The binder, a nanobody, covered a largely helical surface of the nitrogen regulatory protein P-II from Pseudomonadota. Two helical stretches and their adjoining loops presented a mix of nonpolar, aromatic and charged side chains. All structures and outcomes here were computed, and none was tested by experiment.

Target sequence: MLVVRRKLEIFVEPHARERIEAMLGASGFKGWSVFEGFEGSGAHGVWRQSGVDEKGLNLLIAIGDEQAAEAALTWLGDYFKIYPGIVSASDVEVMRAERF

Starting binder: QVKLQQSGGGLVQPGGSLRLSCAASESISGMYFMGWYRQAPGNQRELVATINSADKINYADSVKGRFTISRDNAKNTVYLQMNNLEPGDTAVYYCNLKIFPLGGPDENYWGQGTQVTVSS

Co-folded model of the target and the binder:
């Protein structure tokens, strides 16, 4: 059986990863996954992760209930006024909804 | 350095109520989360309830409808009203404050814990 939950996809600089993880936990998410970006294209041109350059991108994906998503999104709204990054939110259907 | 003063807790019968308080030693500005986690013997510490600086609240599924978190900004204090208590609510409850300063390192403070015991 599938149940509706809210998914956040959070794109941030790698050095922000631990801060985003702490925020997600405090917002009520039970878990998330972190992915390292290999390359991409944005308003400032093409970028590519390199072994000696710590610039790049981390993607954090978290699925949770609406309360957790709302708490995280208000925090991210303030965060992105100062620091670079993007968040998208969507409704998704999940199996084993008690895990989210 | 912020200190968290916890109060409340104790022994109650099933169906009873308790109110927990957590006072911060100074006013907290900026982006933060404040609330409670709990830990029963043999278990991992789990989130019970949090309120952030924008008044967004999260409750653990197991306490929704029975517990209420609230904040008194004048006293730098958060409260947890626990109603219709069940034996499964037995745990040490820890107040937590996470502060996310823009331009500075994150801060994470814990209270010393208070025992809540629900026994028949």
């Amino acid at each position: 059986m599938l149940v509706v939950r809210r998914k956040l996809e959070i794109f941030v600089e790698p050095h922000a990863r631990e801060r985003i993880e702490a925020m997600l936990g405090a917002s009520g998410f039970k878990g998330w996954s972190v992915f390292e970006g290999f390359e991409g294209s944005g308003a400032h041109g093409v970028w590519r992760q390199s072994g000696v350059d710590e610039k790049g991108l981390n993607l954090l994906i978290a699925i949770g209930d609406e309360q957790a998503a709302e708490a995280a999104l208000t925090w991210l709204g303030d965060y992105f006024k100062i620091y670079p990054g993007i968040v998208s939110a969507s409704d998704v259907e999940v199996m084993r909804a008690e895990r989210f | 350095q912020v200190k968290l003063q916890q109060s409340g807790g104790g022994l109650v019968q099933p169906g009873g109520s308790l109110r927990l308080s957590c006072a911060a030693s100074e006013s907290i500005s900026g982006m933060y989360f404040m609330g409670w986690y709990r830990q029963a013997p043999g278990n991992q510490r789990e989130l019970v309830a949090t309120i952030n600086s924008a008044d967004k609240i999260n409750y653990a599924d197991s306490v929704k409808g029975r517990f209420t978190i609230s904040r008194d900004n004048a006293k730098n204090t958060v409260y947890l009203q626990m109603n219709n208590l069940e034996p499964g609510d037995t745990a040490v409850y820890y107040c937590n404050l996470k502060i996310f300063p823009l331009g500075g390192p994150d801060e994470n403070y814990w209270g010393q814990g208070t025992q809540v015991t629900v026994s028949s």

Residues are numbered sequentially along each chain, not by an antibody scheme. Each mutant was made from, and compared with, the best design up to that point, called the parent.

## Met31→Arg

The binder's Met31, in CDR1, lay against the target's Trp75, Asp78 and Tyr79. With Met31→Arg on the binder, predicted binding fell below the parent's. The mutant could not be placed reliably on the target. Arginine might have paired with Asp78, but burying its charge beside the aromatic rings probably cost more than it returned.

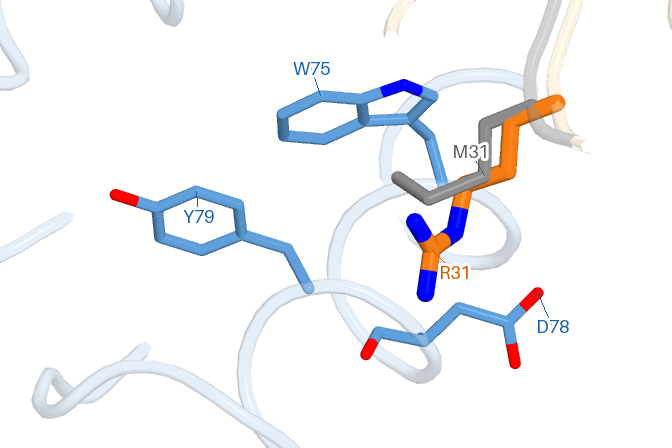
Met31→Arg beside the target's Trp75, Asp78 and Tyr79, with the old side chain gray, the new one orange and target residues blue. Each close-up shows one of several predicted models, with close polar atoms joined by dashes; the text goes by what most predictions agree on, which may be fewer bonds.

## Phe100→Met

Phe100, in the binder's CDR3, nestled among the target's Arg19, Ala22, Met23 and Trp75. Against the parent, the Phe100→Met mutant lost on predicted affinity. No dependable binding geometry emerged. Methionine is hydrophobic too, but its flexible chain may have been a poor substitute for a flat ring bridging both helices.

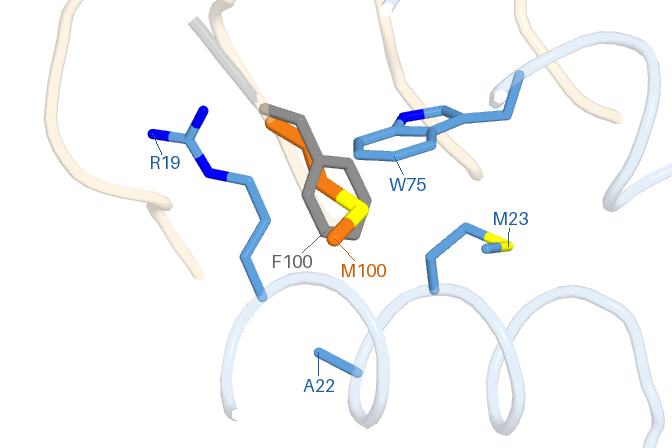
Phe100→Met with the target's Arg19, Ala22, Met23 and Trp75.

## Phe33→Met

The binder's Phe33, in CDR1, covered the target's Met23, Ala26, Ser27 and Trp75. As a result of Phe33→Met, computed affinity decreased. The mutant's position on the target was uncertain. A broad, rigid ring probably filled this mostly nonpolar patch better than a slender chain could.

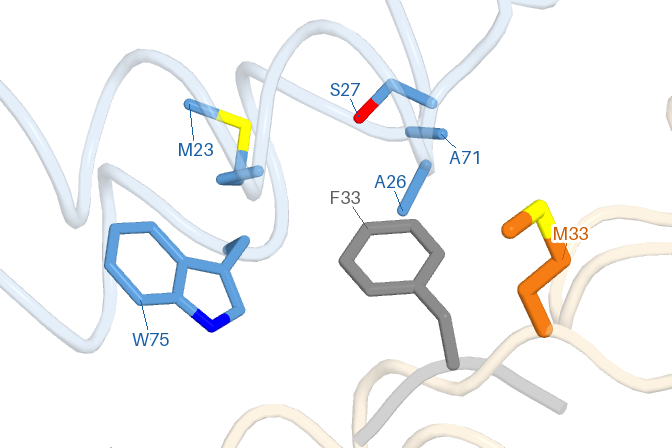
Phe33→Met with the target's Met23, Ala26, Ser27, Ala71 and Trp75.

## Asn58→Tyr

Asn58, in the binder's CDR2, rested on the target's Ser27 and hydrogen-bonded to its backbone. The prediction for Asn58→Tyr was that binding rose sharply, and this mutant became the parent.

Tyrosine gave up the hydrogen bond but spread across the target's Ser27, Gly28, Gln67 and Ala68. Small residues such as glycine and alanine let a ring lie close to the backbone, and the wider contact probably explained the gain. It came despite the loss of a salt bridge between the binder's framework Lys64 and the target's Asp65.

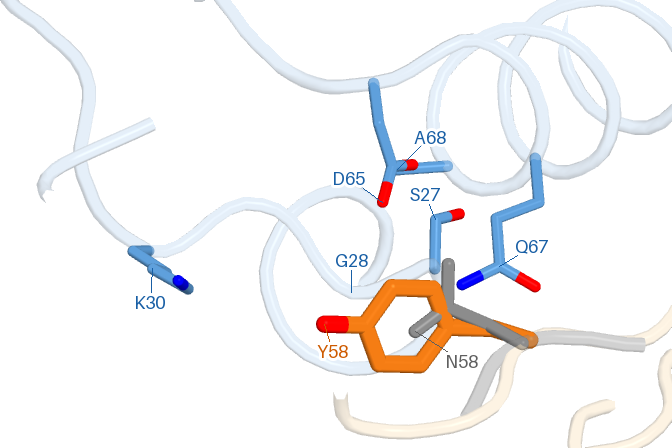
Asn58→Tyr with the target's Ser27, Gly28, Lys30, Asp65, Gln67 and Ala68.

## Tyr58→Leu

The binder's new Tyr58 spanned the target's Ser27, Gly28, Gln67 and Ala68. With Tyr58→Leu present, the modelled hold on the target loosened greatly. The complex had no trustworthy arrangement. Hydrophobicity alone seemed insufficient here, perhaps because branched leucine lacked tyrosine's reach and flat face.

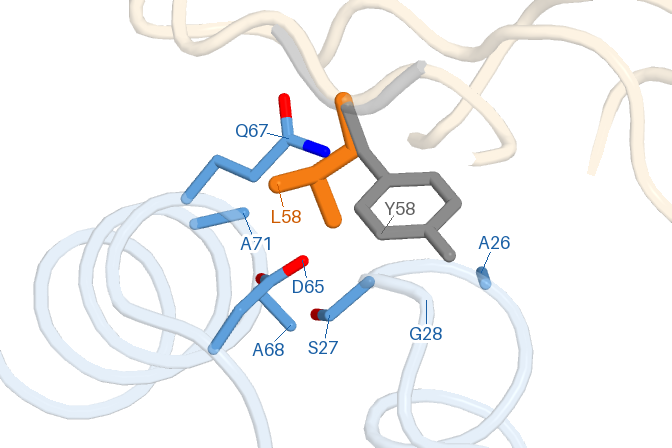
Tyr58→Leu laid onto the parent's pose, near the target's Ser27, Gly28, Gln67 and Ala68.

## Asp106→Glu

Asp106, in the binder's CDR3, sat against the target's Arg19 and formed a salt bridge with it. Asp106→Glu on the binder sent predicted binding far below the parent's. How the mutant would dock was unresolved. Since the charge was unchanged, the extra methylene may have misplaced the carboxylate or disturbed the loop, whose backbone also bonded to Arg19.

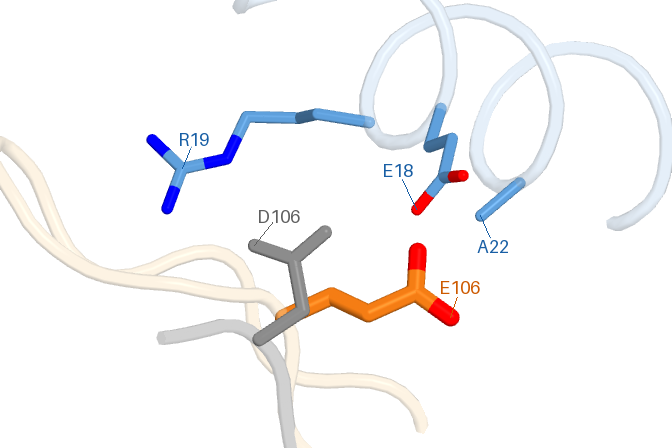
Asp106→Glu laid onto the parent's pose, near the target's Glu18, Arg19 and Ala22.

## Tyr58→Ala

This swap reduced the binder's Tyr58, which lay over the target's Ser27, Gly28, Gln67 and Ala68, to a methyl side chain. Against the parent, the Tyr58→Ala mutant lost on computed affinity.

Alanine only grazed Ser27 and Gln67, while the binder's framework Leu47 regained a contact with the target's Ala26 that it had made in the starting design. Losing the ring's surface was the likely cause. The drop was smaller than with leucine, suggesting that a gap was easier to tolerate than ill-fitting bulk.

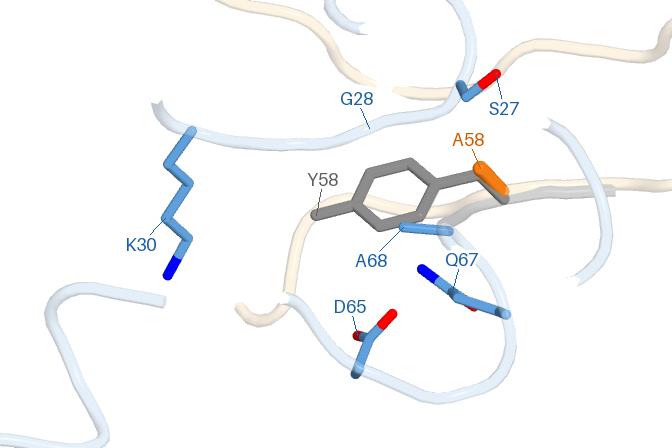
Tyr58→Ala with the target's Ser27, Gly28, Lys30, Asp65, Gln67 and Ala68.

## Tyr58→Ile

Isoleucine next replaced the binder's Tyr58 over the same target patch of Ser27, Gly28, Gln67 and Ala68. As a result of Tyr58→Ile, predicted affinity decreased steeply. The mutant found no reliable seat on the target. Like leucine, isoleucine is branched and cannot present a flat face, which probably suited this surface badly.

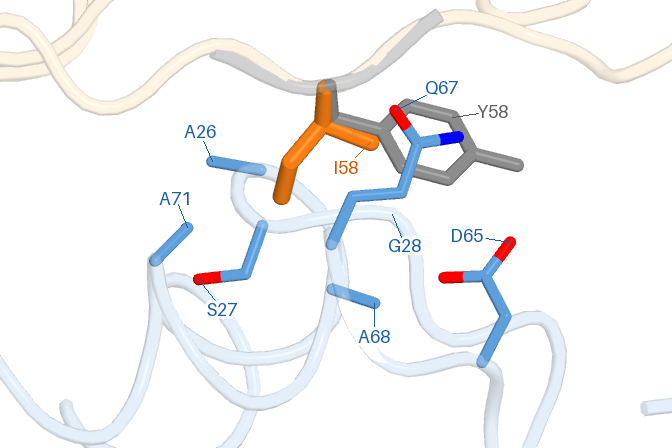
Tyr58→Ile laid onto the parent's pose, near the target's Ser27, Gly28, Gln67 and Ala68.

## Phe33→Leu

The ring of the binder's Phe33 contacted the target's Met23, Ala26, Ser27 and Trp75. For Phe33→Leu, the computed verdict was that binding dropped a long way. The bound geometry remained in doubt. Together with the methionine mutant, this suggested that the site needed phenylalanine's size and shape as well as its nonpolar character.

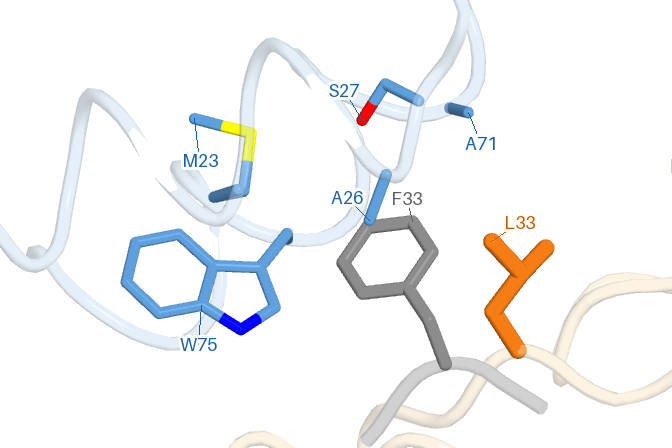
Phe33→Leu with the target's Met23, Ala26, Ser27, Ala71 and Trp75.

## Asn52→Asp

Asn52, in the binder's CDR2, hydrogen-bonded to the target's Thr74 and to the backbone of Ala71. Once Asn52→Asp was present, the predicted grip on the target became much looser. No convincing complex was obtained. Aspartate has nearly the same shape but lacks the amide NH₂, so it probably could not donate a hydrogen bond to the backbone carbonyl and put a negative charge there instead.

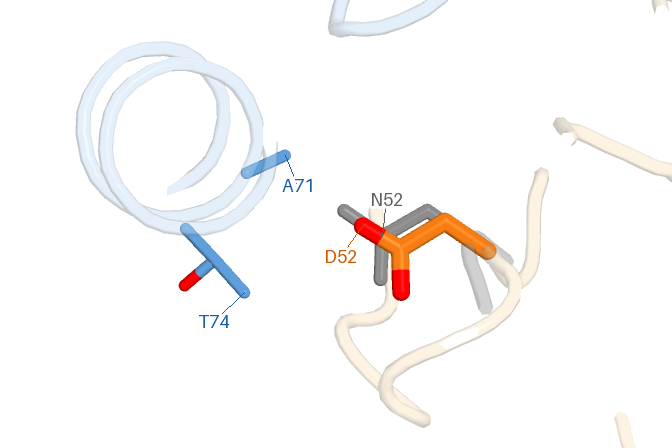
Asn52→Asp with the target's Ala71 and Thr74.

## Met31→Asn

The binder's Met31 reached across the target's Trp75, Asp78 and Tyr79. With Met31→Asn on the binder, modelled binding was far weaker than the parent's. Asparagine kept contact only with Trp75. It was probably too short and too polar to cover the aromatic patch as methionine had.

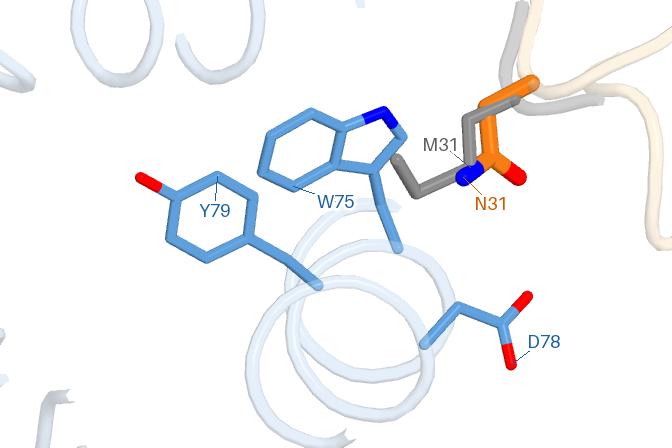
Met31→Asn with the target's Trp75, Asp78 and Tyr79.

## Met31→Phe

Here a ring replaced the binder's Met31 against the target's Trp75, Asp78 and Tyr79. Compared with the parent, the Met31→Phe mutant lost on predicted affinity.

Phenylalanine kept those partners and also reached the target's Ile82, so the contacts did not explain the loss. With arginine and asparagine also worse, one inference was that the site favored methionine's combination of flexibility, length and nonpolar surface.

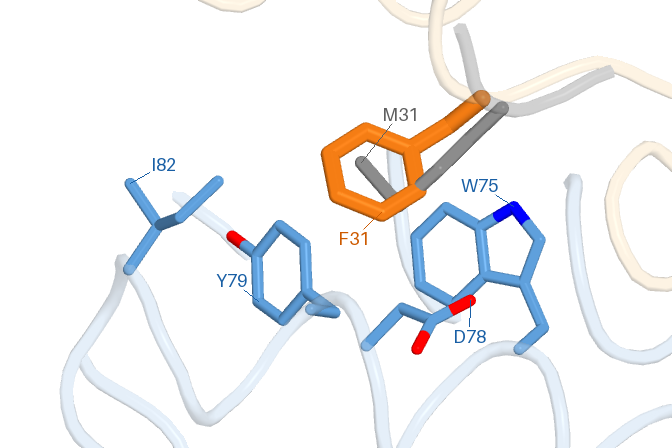
Met31→Phe with the target's Trp75, Asp78, Tyr79 and Ile82.

## Phe33→Asp

This swap put a carboxylate where the binder's Phe33 met the target's Met23, Ala26, Ser27 and Trp75. As a result of Phe33→Asp, computed affinity decreased sharply. The mutant could not be positioned with any certainty. Aspartate removed the ring, as methionine and leucine had, and probably paid a further penalty for carrying charge into a nonpolar site.

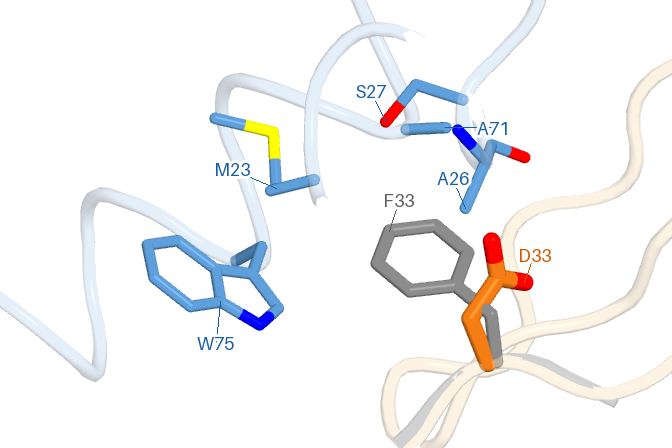
Phe33→Asp laid onto the parent's pose, near the target's Met23, Ala26, Ser27, Ala71 and Trp75.

## Phe100→Leu

The binder's Phe100 lay against the target's Arg19, Ala22, Met23 and Trp75. The prediction for Phe100→Leu was that binding went far down.

Leucine still met Ala22, Met23 and Trp75, and its backbone hydrogen-bonded to Trp75, but it no longer rested against Arg19. The target's Tyr79 gained contact with the binder's Leu102 and lost it with Met31. Since methionine also fared worse here, the ring was probably needed to span the site from Arg19 to Trp75.

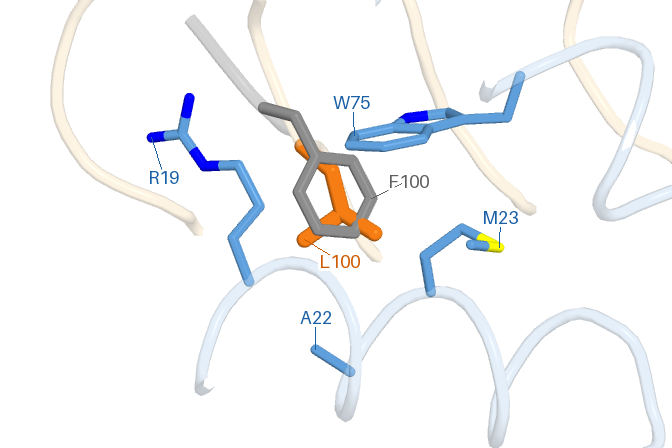
Phe100→Leu with the target's Arg19, Ala22, Met23 and Trp75.

## Thr50→Val

Thr50, in the binder's CDR2, only brushed the target's Ala26 in the parent. With Thr50→Val present, the modelled hold on the target loosened substantially.

Valine brushed Ala26 just as lightly, so these contacts offered no explanation. However, Thr50 had hydrogen-bonded to the Ala26 backbone in the starting design. Valine has a methyl in place of threonine's hydroxyl, and losing the ability to form that bond may have mattered.

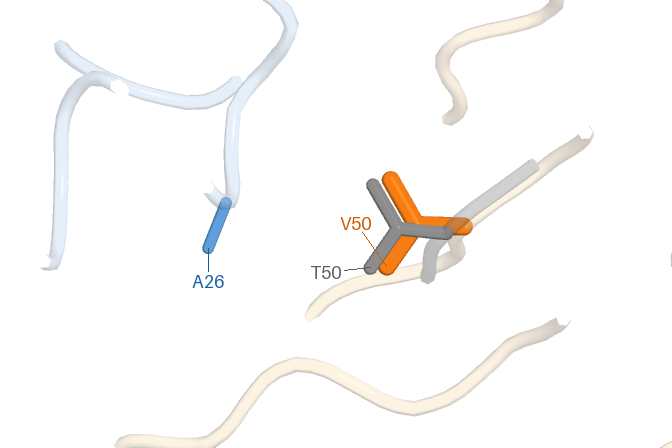
Thr50→Val with the target's Ala26.

## Lys98→Ile

Lys98, in the binder's CDR3, made only glancing contact with the target's Ala22 and Ala26. Lys98→Ile on the binder raised predicted binding above the parent's, and the swap was kept.

Isoleucine just skimmed Ala26, while elsewhere the binder's Lys56 gained a salt bridge with the target's Glu70. The local contacts did little to explain the improvement. Removing a charge beside a nonpolar patch may have helped, as may the new salt bridge.

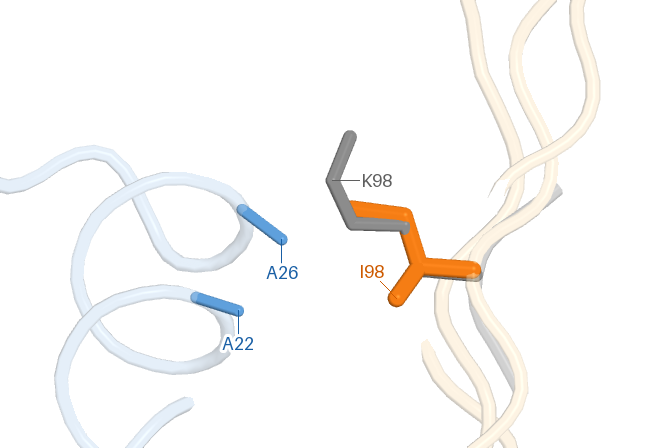
Lys98→Ile with the target's Ala22 and Ala26.

## The final design and the target's preferences

The best design carried Asn58→Tyr and Lys98→Ile. It was predicted to bind far better than the starting nanobody, although its modelled interface was only moderately certain.

Final binder: QVKLQQSGGGLVQPGGSLRLSCAASESISGMYFMGWYRQAPGNQRELVATINSADKIYYADSVKGRFTISRDNAKNTVYLQMNNLEPGDTAVYYCNLIIFPLGGPDENYWGQGTQVTVSS

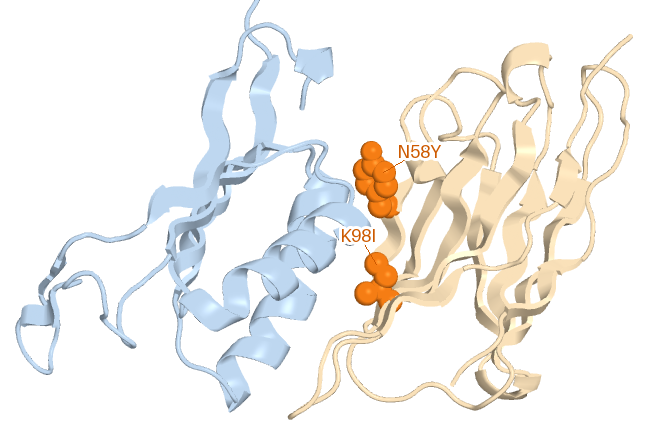
The whole final complex, with the target pale blue, the binder pale orange and the side chains that differ from the start shown as orange spheres.

The predictions favored a binder with aromatic rings in three places. Phe33 and Phe100 covered the patch around the target's Met23 and Trp75, and Tyr58 lay over its Ser27, Gly28, Gln67 and Ala68. Flexible, nonpolar Met31 best suited the target's Trp75, Asp78 and Tyr79, and isoleucine was preferred to lysine at binder position 98.

The favored polar residues were specific. The binder's Thr50 offered a hydroxyl to the target's Ala26 backbone, Asn52 offered an amide to Ala71 and Thr74, and the short Asp106 paired with Arg19. The binder's Lys56 also paired with Glu70, although that position was never varied.

The predictions argued against replacing the rings with aliphatic side chains, placing charge at binder positions 31, 33 or 52, and putting a short polar residue or a rigid ring at 31. They also warned against trusting conservative swaps at polar contacts, since Thr50→Val, Asn52→Asp and Asp106→Glu each caused a large loss in computed binding.